# Fitting a minibinder to a bacterial anti-sigma factor antagonist

This site on a bacterial anti-sigma factor antagonist mixes oily leucine and isoleucine side chains with positively charged arginine and lysine. The chemical problem is to cover a surface that partly avoids water and partly clings to it. Every structure and binding outcome described here comes from computation rather than measurement.

Target sequence: MDFESTSERILVLGIKELTSANAAAVKDDVRRCIRPGHRALDIDMSDVRILDSSGLGTLIALHKVMCQQNGLVRIMNPTPIVEQVLELTRLHRLLEITRQ

Starting binder, 78 residues: DRELRRLFRRLEREGSVDRFFLRLLRRDPRAFERILKANLSFPMPGDDEDDIDYIHELLVKSYARDVAELERRGEFPD

This is the structural model for those sequences.
């Protein structure tokens, strides 16, 4: 998992799954990189094939952090399975989905 | 719970979670609140009645904003 950061944006790269196996670690690592000046947290999910309830919990926690500082979370390039999970949980309404 | 699962299956067949909830909010706001919250409890087994309430409140506002916008534009015929 890698990070690219500007003064306003942080980009998370290289996530291959977001499940009970790594969701807490991802949450902690990303939270440590978020600065008060960041307004966008972009998460590249193009390689994520598995998203379970632990992964959803991480996305919710990160959304709470960004919302508190008037920012947003963007999900970049979700796979069809990830997109379906976000739609079924209605999180697609809260997390901005983008495609490059 | 059983009724909710039936509604999920119908929603999947109709192809749009958003369409279902937008129409429900306009038609029956009390049922909307109940069904939306119940469906959040099912997919989120983590810790979090606080997280469920947080997401629920934001989703209610999100759907309400869309209903109001669609009605203002005259694009919500059903």
């Amino acid at each position: 998992m890698d990070f690219e950061s500007t003064s306003e944006r942080i980009l998370v790269l290289g996530i291959k799954e977001l499940t009970s196996a790594n969701a807490a670690a991802v949450k902690d690592d990303v939270r440590r990189c978020i600065r008060p000046g960041h307004r966008a947290l972009d998460i590249d999910m193009s390689d994520v094939r598995i998203l379970d309830s632990s992964g959803l919990g991480t996305l919710i926690a990160l959304h709470k952090v960004m919302c508190q500082q008037n920012g947003l979370v963007r999900i970049m390039n979700p796979t069809p399975i990830v997109e379906q999970v976000l739609e079924l949980t209605r999180l697609h309404r809260l997390l901005e989905i983008t495609r490059q | 719970d059983r009724e909710l699962r039936r509604l999920f299956r119908r929603l999947e067949r109709e192809g749009s979670v958003d369409r279902f909830f937008l129409r429900l909010l306009r038609r029956d706001p009390r049922a909307f609140e109940r069904i939306l919250k119940a469906n959040l409890s099912f997919p989120m087994p983590g810790d979090d009645e606080d997280d469920i309430d947080y997401i629920h409140e934001l989703l209610v506002k999100s759907y309400a904003r869309d209903v109001a916008e669609l009605e203002r534009r005259g694009e919500f015929p059903d």

Each variant makes one mutation in the best design so far.

## 1. D47I

The binder's loop residue Asp47 has no steady target contact. Would you expect D47I to loosen the binder's hold?

No, the predicted hold tightens, and the mutation is kept. Ile47 rests against target Ser53 and Leu56, so the gain probably comes from putting an idle position to work.

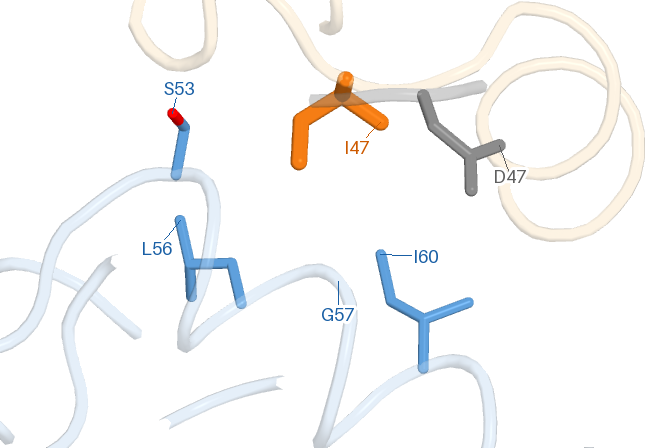
D47I near target Ser53, Leu56 and Ile60 (blue), with the old side chain (gray) overlaid on the pose of the new one (orange). Dashes in these pictures mark polar contacts in a single prediction; some don't hold up in repeat predictions, and the text doesn't count them.

## 2. D66M

Asp66, in binder helix 4, forms a salt bridge with target Arg93. How would a binder carrying D66M fare?

Likely worse than the best design so far. Met66 touches Arg93 but cannot balance its charge, and binder Ser62 loses its backbone hydrogen bond to that arginine. Both losses may matter.

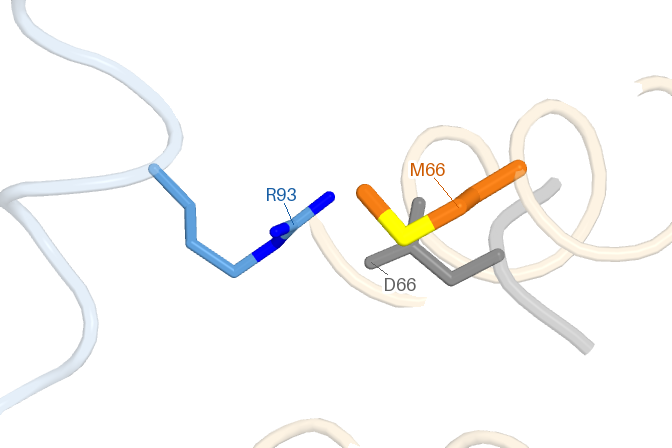
D66M beside target Arg93.

## 3. L59W

Leu59, in binder helix 4, nestles against target Arg90, Arg93 and Leu94. Is L59W better, worse or the same for binding?

Worse, in the prediction. Trp59 contacts target Thr89, Arg90 and Leu94 and hydrogen-bonds to the Arg90 backbone, but leaves Arg93. The large ring may suit this space less well than leucine.

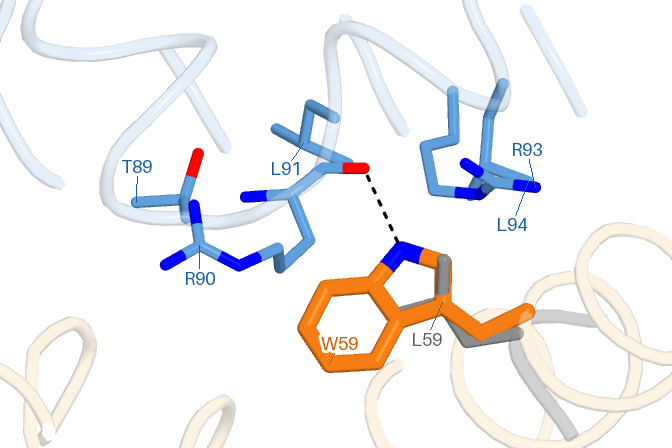
L59W among target Thr89, Arg90, Arg93 and Leu94.

## 4. Y54F

Tyr54, in binder helix 4, lies against target Ile60, His63 and Lys64 and hydrogen-bonds to His63. Does binding go down after Y54F?

No, predicted binding stays about level, and tyrosine is retained. Phe54 contacts target His63, Lys64 and Cys67, suggesting that the ring can manage without its hydroxyl.

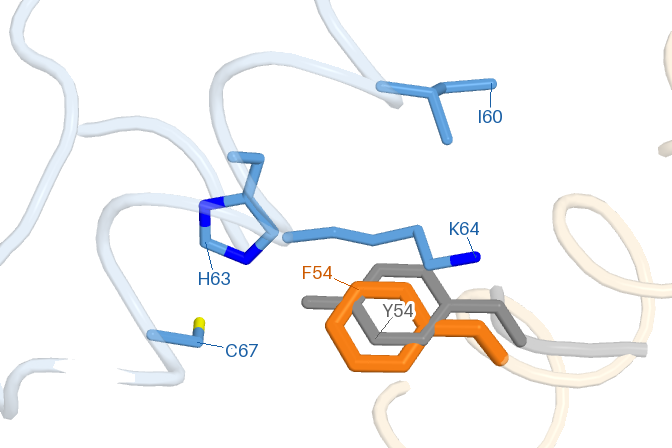
Y54F with target Ile60, His63, Lys64 and Cys67.

## 5. D18W

Asp18, in binder helix 2, forms salt bridges with target Arg90 and Arg93 and a hydrogen bond with His92. Is D18W likely to make the binder stickier?

No, likely unchanged, so aspartate stays. Trp18 only grazes Arg93, while binder Arg10 comes near that like charge. A new hydrogen bond from binder Glu14 to target His92 may help offset the losses.

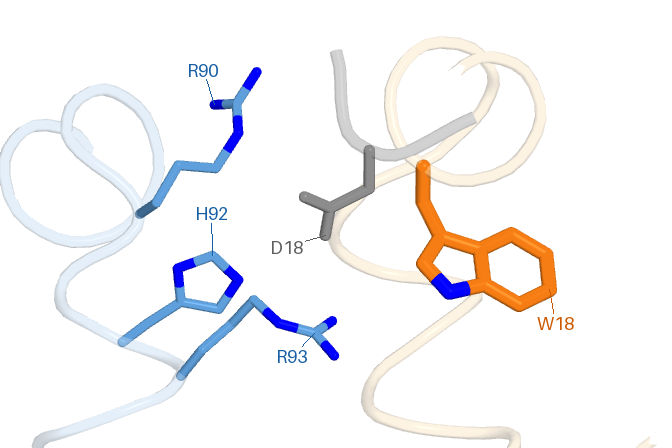
D18W near target Arg90, His92 and Arg93.

## 6. N39Y

Asn39, in binder helix 3, just brushes target Arg90. Is binding worse or better with N39Y?

Far better, by prediction, and the mutation is carried forward. Tyr39 lies against Arg90 and hydrogen-bonds to the backbone of target Leu88, while binder Leu40 also meets Arg90. Tyrosine's longer reach probably lets it supply both a flat packing surface and a polar anchor.

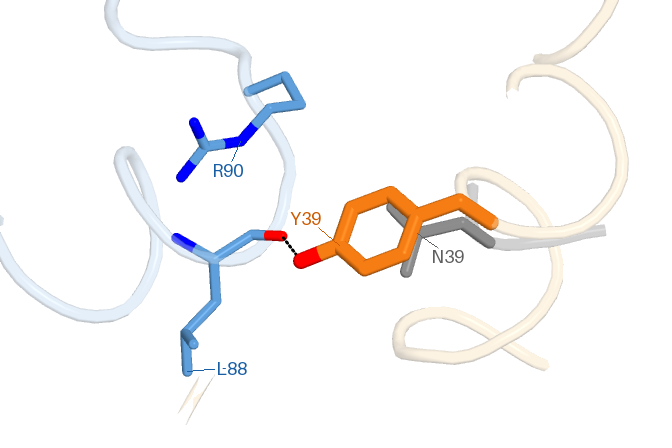
N39Y beside target Leu88 and Arg90.

## 7. D66E

Binder Asp66 still pairs with target Arg93. Would you expect D66E to loosen the hold?

No, the modelled hold is essentially unchanged, and aspartate stays. Glu66 makes the same salt bridge. Together with D66M, this suggests that charge matters more here than length.

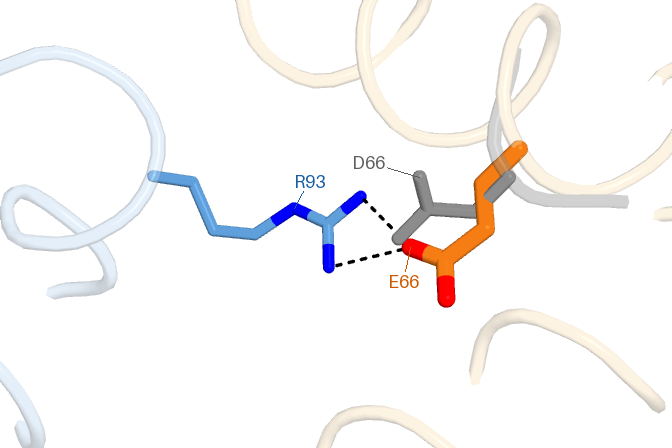
D66E beside target Arg93.

## 8. V17D

Val17, in binder helix 2, leans on target Arg90. Were the binder to carry V17D, how would it fare?

Likely worse. Asp17 hardly reaches Arg90 despite their opposite charges. New contacts elsewhere, including a hydrogen bond from binder Tyr63 to Arg90, do not compensate. An unpaired negative charge next to binder Asp18 may be costly.

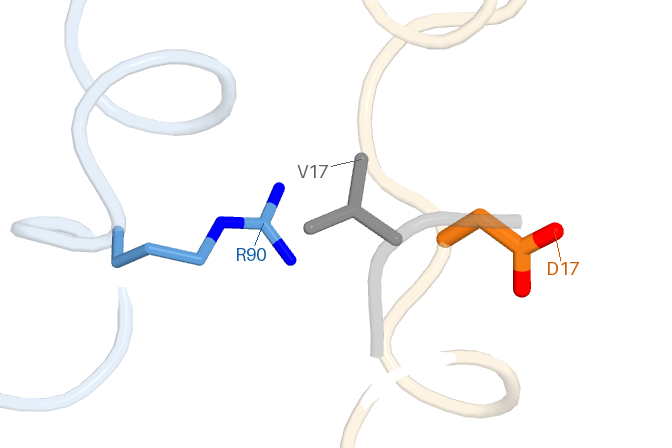
V17D near target Arg90.

## 9. P43V

Pro43, in binder helix 3, skims target Leu88 and Thr89. Is P43V better, worse or the same as the best design so far?

Better in predicted binding, and it is kept. Val43 settles against both residues, and its branched, nonpolar side chain probably fits them more closely. Binder Ile55 gains contact with target Leu94, while binder Leu40 and Met44 lose some packing.

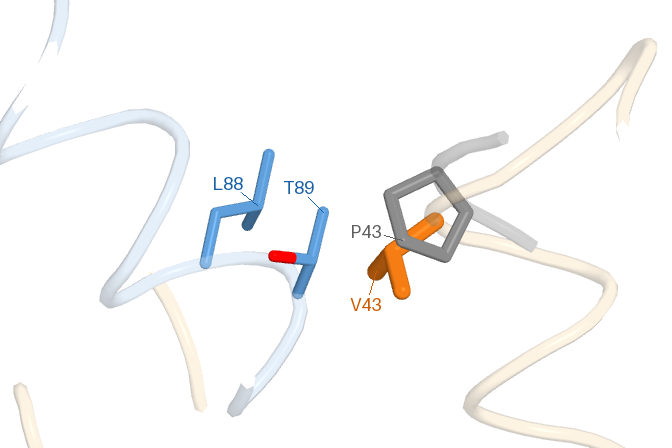
P43V beside target Leu88 and Thr89.

## 10. V17N

Binder Val17 still rests on target Arg90. After V17N, does binding go down?

No, it is predicted to stay level, and valine remains. Asn17 makes only glancing contact, but binder Gly15 and Tyr63 gain hydrogen bonds to Arg90. Tolerance of this neutral residue suggests that aspartate's problem is its charge.

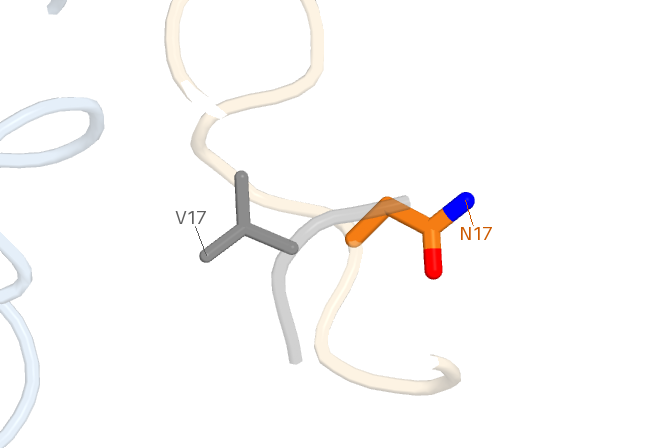
V17N, with the old binder overlaid on the new pose and no target residue close enough to draw.

## 11. D50E

Asp50, in binder helix 4, makes no lasting target contact. Is D50E likely to make the binder stickier?

No, likely unchanged, and it is not adopted. Glu50 only just reaches target Lys64, probably too lightly to matter.

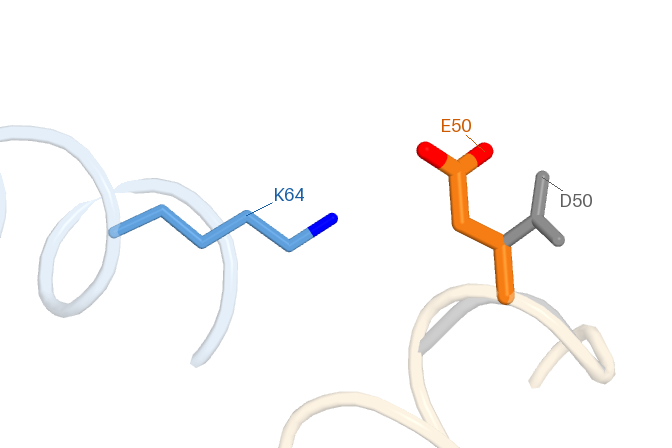
D50E near target Lys64.

## 12. D18R

Binder Asp18 pairs with target Arg90 and Arg93. Is binding worse or better with D18R?

Predicted binding is far worse. Arg18 puts a positive charge near Arg93, which also loses its backbone hydrogen bond with binder Ser62 and its packing with binder Tyr63. Since tryptophan gives up the salt bridges without clear cost, repulsion is the likelier cause.

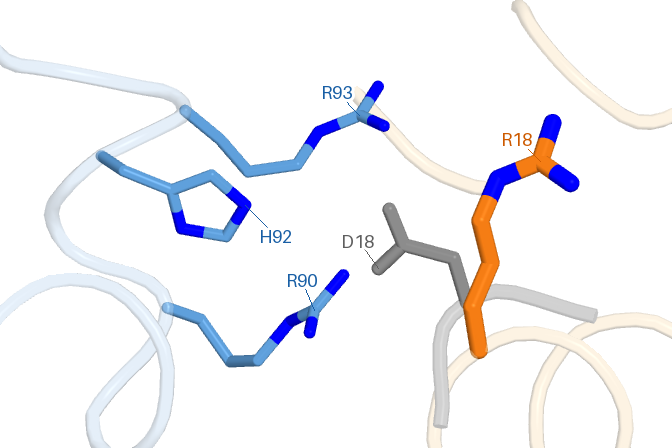
D18R near target Arg90, His92 and Arg93.

## 13. I47R

The binder's loop residue Ile47 touches target Ser53 and Leu56. Would you expect I47R to loosen the hold?

No, the computed hold is about the same, and isoleucine stays. Arg47 hydrogen-bonds to the side chain and backbone of Ser53, apparently a fair exchange for nonpolar packing.

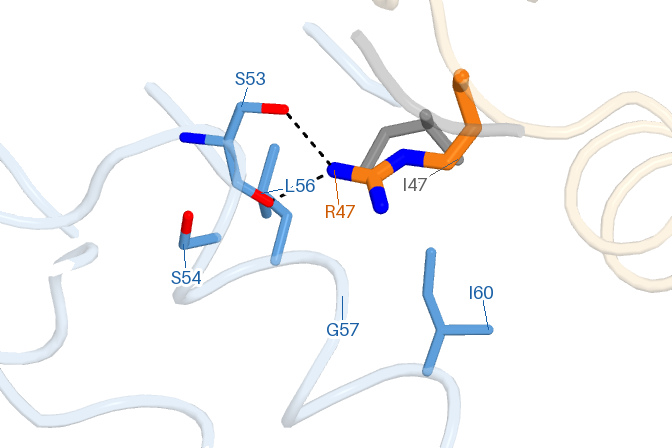
I47R near target Ser53, Ser54, Leu56 and Ile60.

## 14. L40P

Leu40, in binder helix 3, lightly touches target Thr89 and Arg90. How would the binder fare with L40P?

Likely worse. Pro40 grazes only Thr89, binder Met44 shifts its contacts, and binder Tyr39 loses its hydrogen bond to target Leu88. Proline lacks a backbone amide hydrogen and may distort the helix that positions these neighbours.

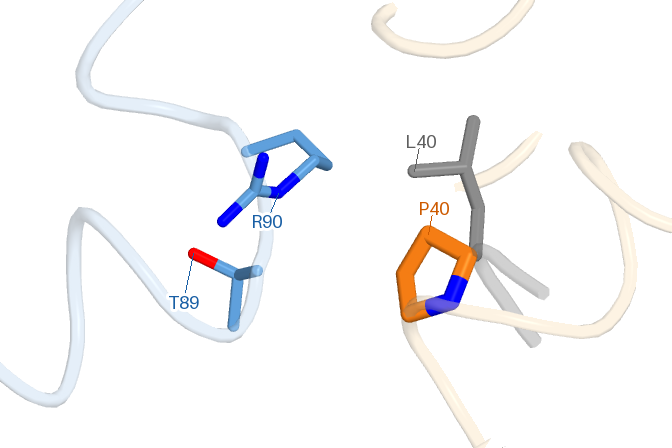
L40P near target Thr89 and Arg90.

## 15. Y63L

Tyr63, in binder helix 4, lies against target Arg93. Is Y63L better, worse or the same for binding?

Worse, as modelled. Leu63 still touches Arg93, so the contacts alone do not explain the drop. A flat ring may simply be a better partner for arginine.

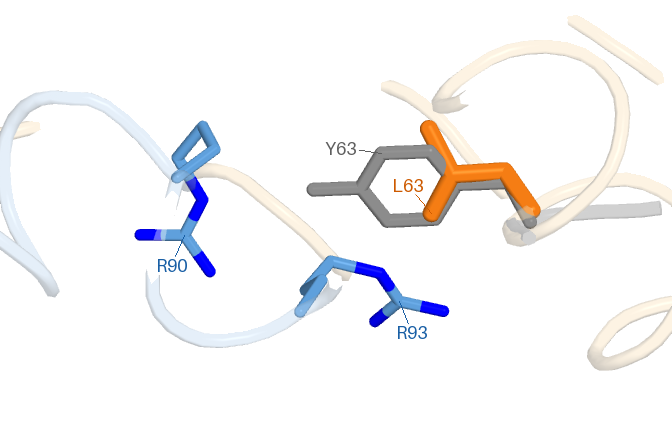
Y63L with target Arg90 and Arg93.

## 16. L40F

Binder Leu40 has only faint contact with target Thr89 and Arg90. Does binding go down with L40F?

Yes, predicted binding falls. Phe40 presses against Arg90 and binder Met44 gains contact with target Leu56, which leaves the loss unexplained. The ring may be awkward to accommodate.

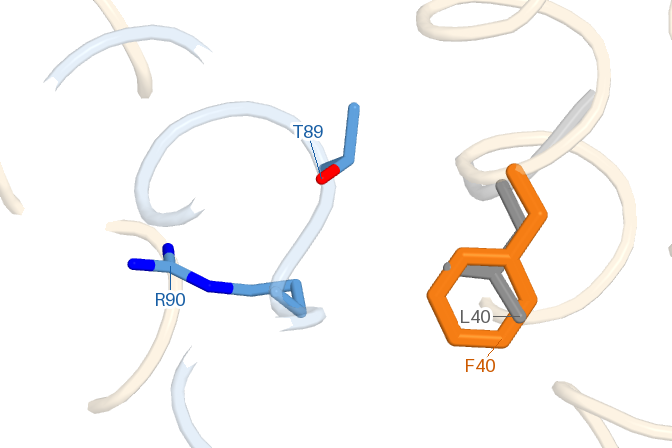
L40F near target Thr89 and Arg90.

## 17. Y54F

With Tyr39 and Val43 now in the binder, its Tyr54 still covers target Ile60, His63 and Lys64 and hydrogen-bonds to His63. Is Y54F likely to make this design stickier?

No, likely unchanged, so tyrosine stays. Phe54 keeps the packing and adds target Cys67. The hydrogen bond again looks dispensable.

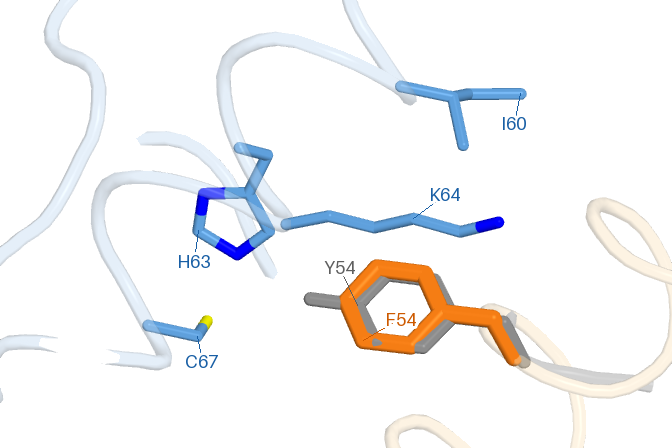
Y54F among target Ile60, His63, Lys64 and Cys67.

## 18. Y54S

The ring of binder Tyr54 spans target Ile60, His63 and Lys64. Is binding worse or better with Y54S?

Worse, by prediction. Ser54 hydrogen-bonds to Lys64 but gives up the packing, and binder Asp51 loses its Lys64 salt bridge and Ile60 contact. Given that phenylalanine is tolerated, the missing ring is the probable cause.

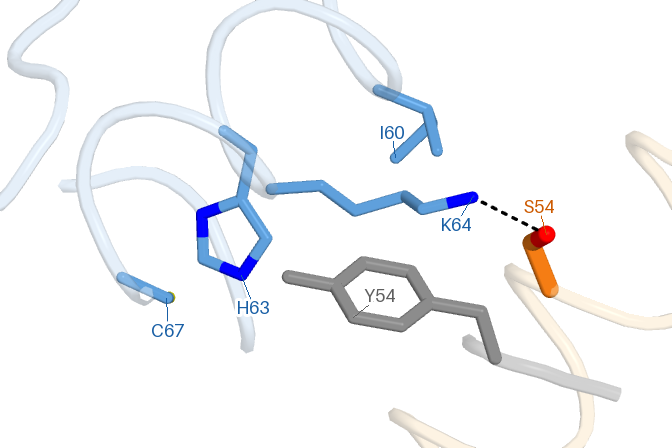
Y54S with target Ile60, His63, Lys64 and Cys67.

## What does this target want from a binder?

The best design overall carries N39Y+P43V+D47I and is predicted to bind far better than the start.

Final sequence: DRELRRLFRRLEREGSVDRFFLRLLRRDPRAFERILKAYLSFVMPGIDEDDIDYIHELLVKSYARDVAELERRGEFPD

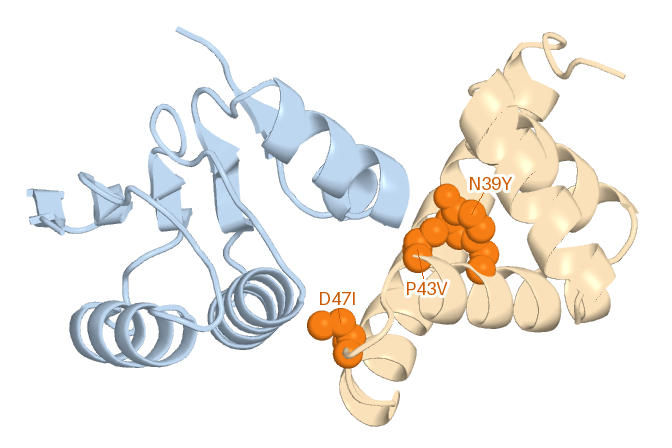
The final complex, with the target pale blue, the binder pale orange and the side chains of N39Y+P43V+D47I as orange spheres.

Around target Arg90 and Arg93, the predictions favor acids and aromatic rings: aspartate or glutamate at binder position 66, and tyrosine at 39 and 63. Binder Asp18 pairs with both arginines, although tryptophan is tolerated there.

On the less polar surface, they favor binder Val43 against target Leu88 and Thr89, while binder Ile55, Leu58 and Leu59 gather around target Leu94. Binder position 54 does best with an aromatic ring, and position 47 with a side chain that reaches target Ser53, whether by packing or by hydrogen bonds.

Above all, the predictions argue against a positive charge at binder position 18. They also disfavor aspartate at 17, proline or phenylalanine at 40, tryptophan at 59, losing the ring at 54 or 63, and losing the charge at 66.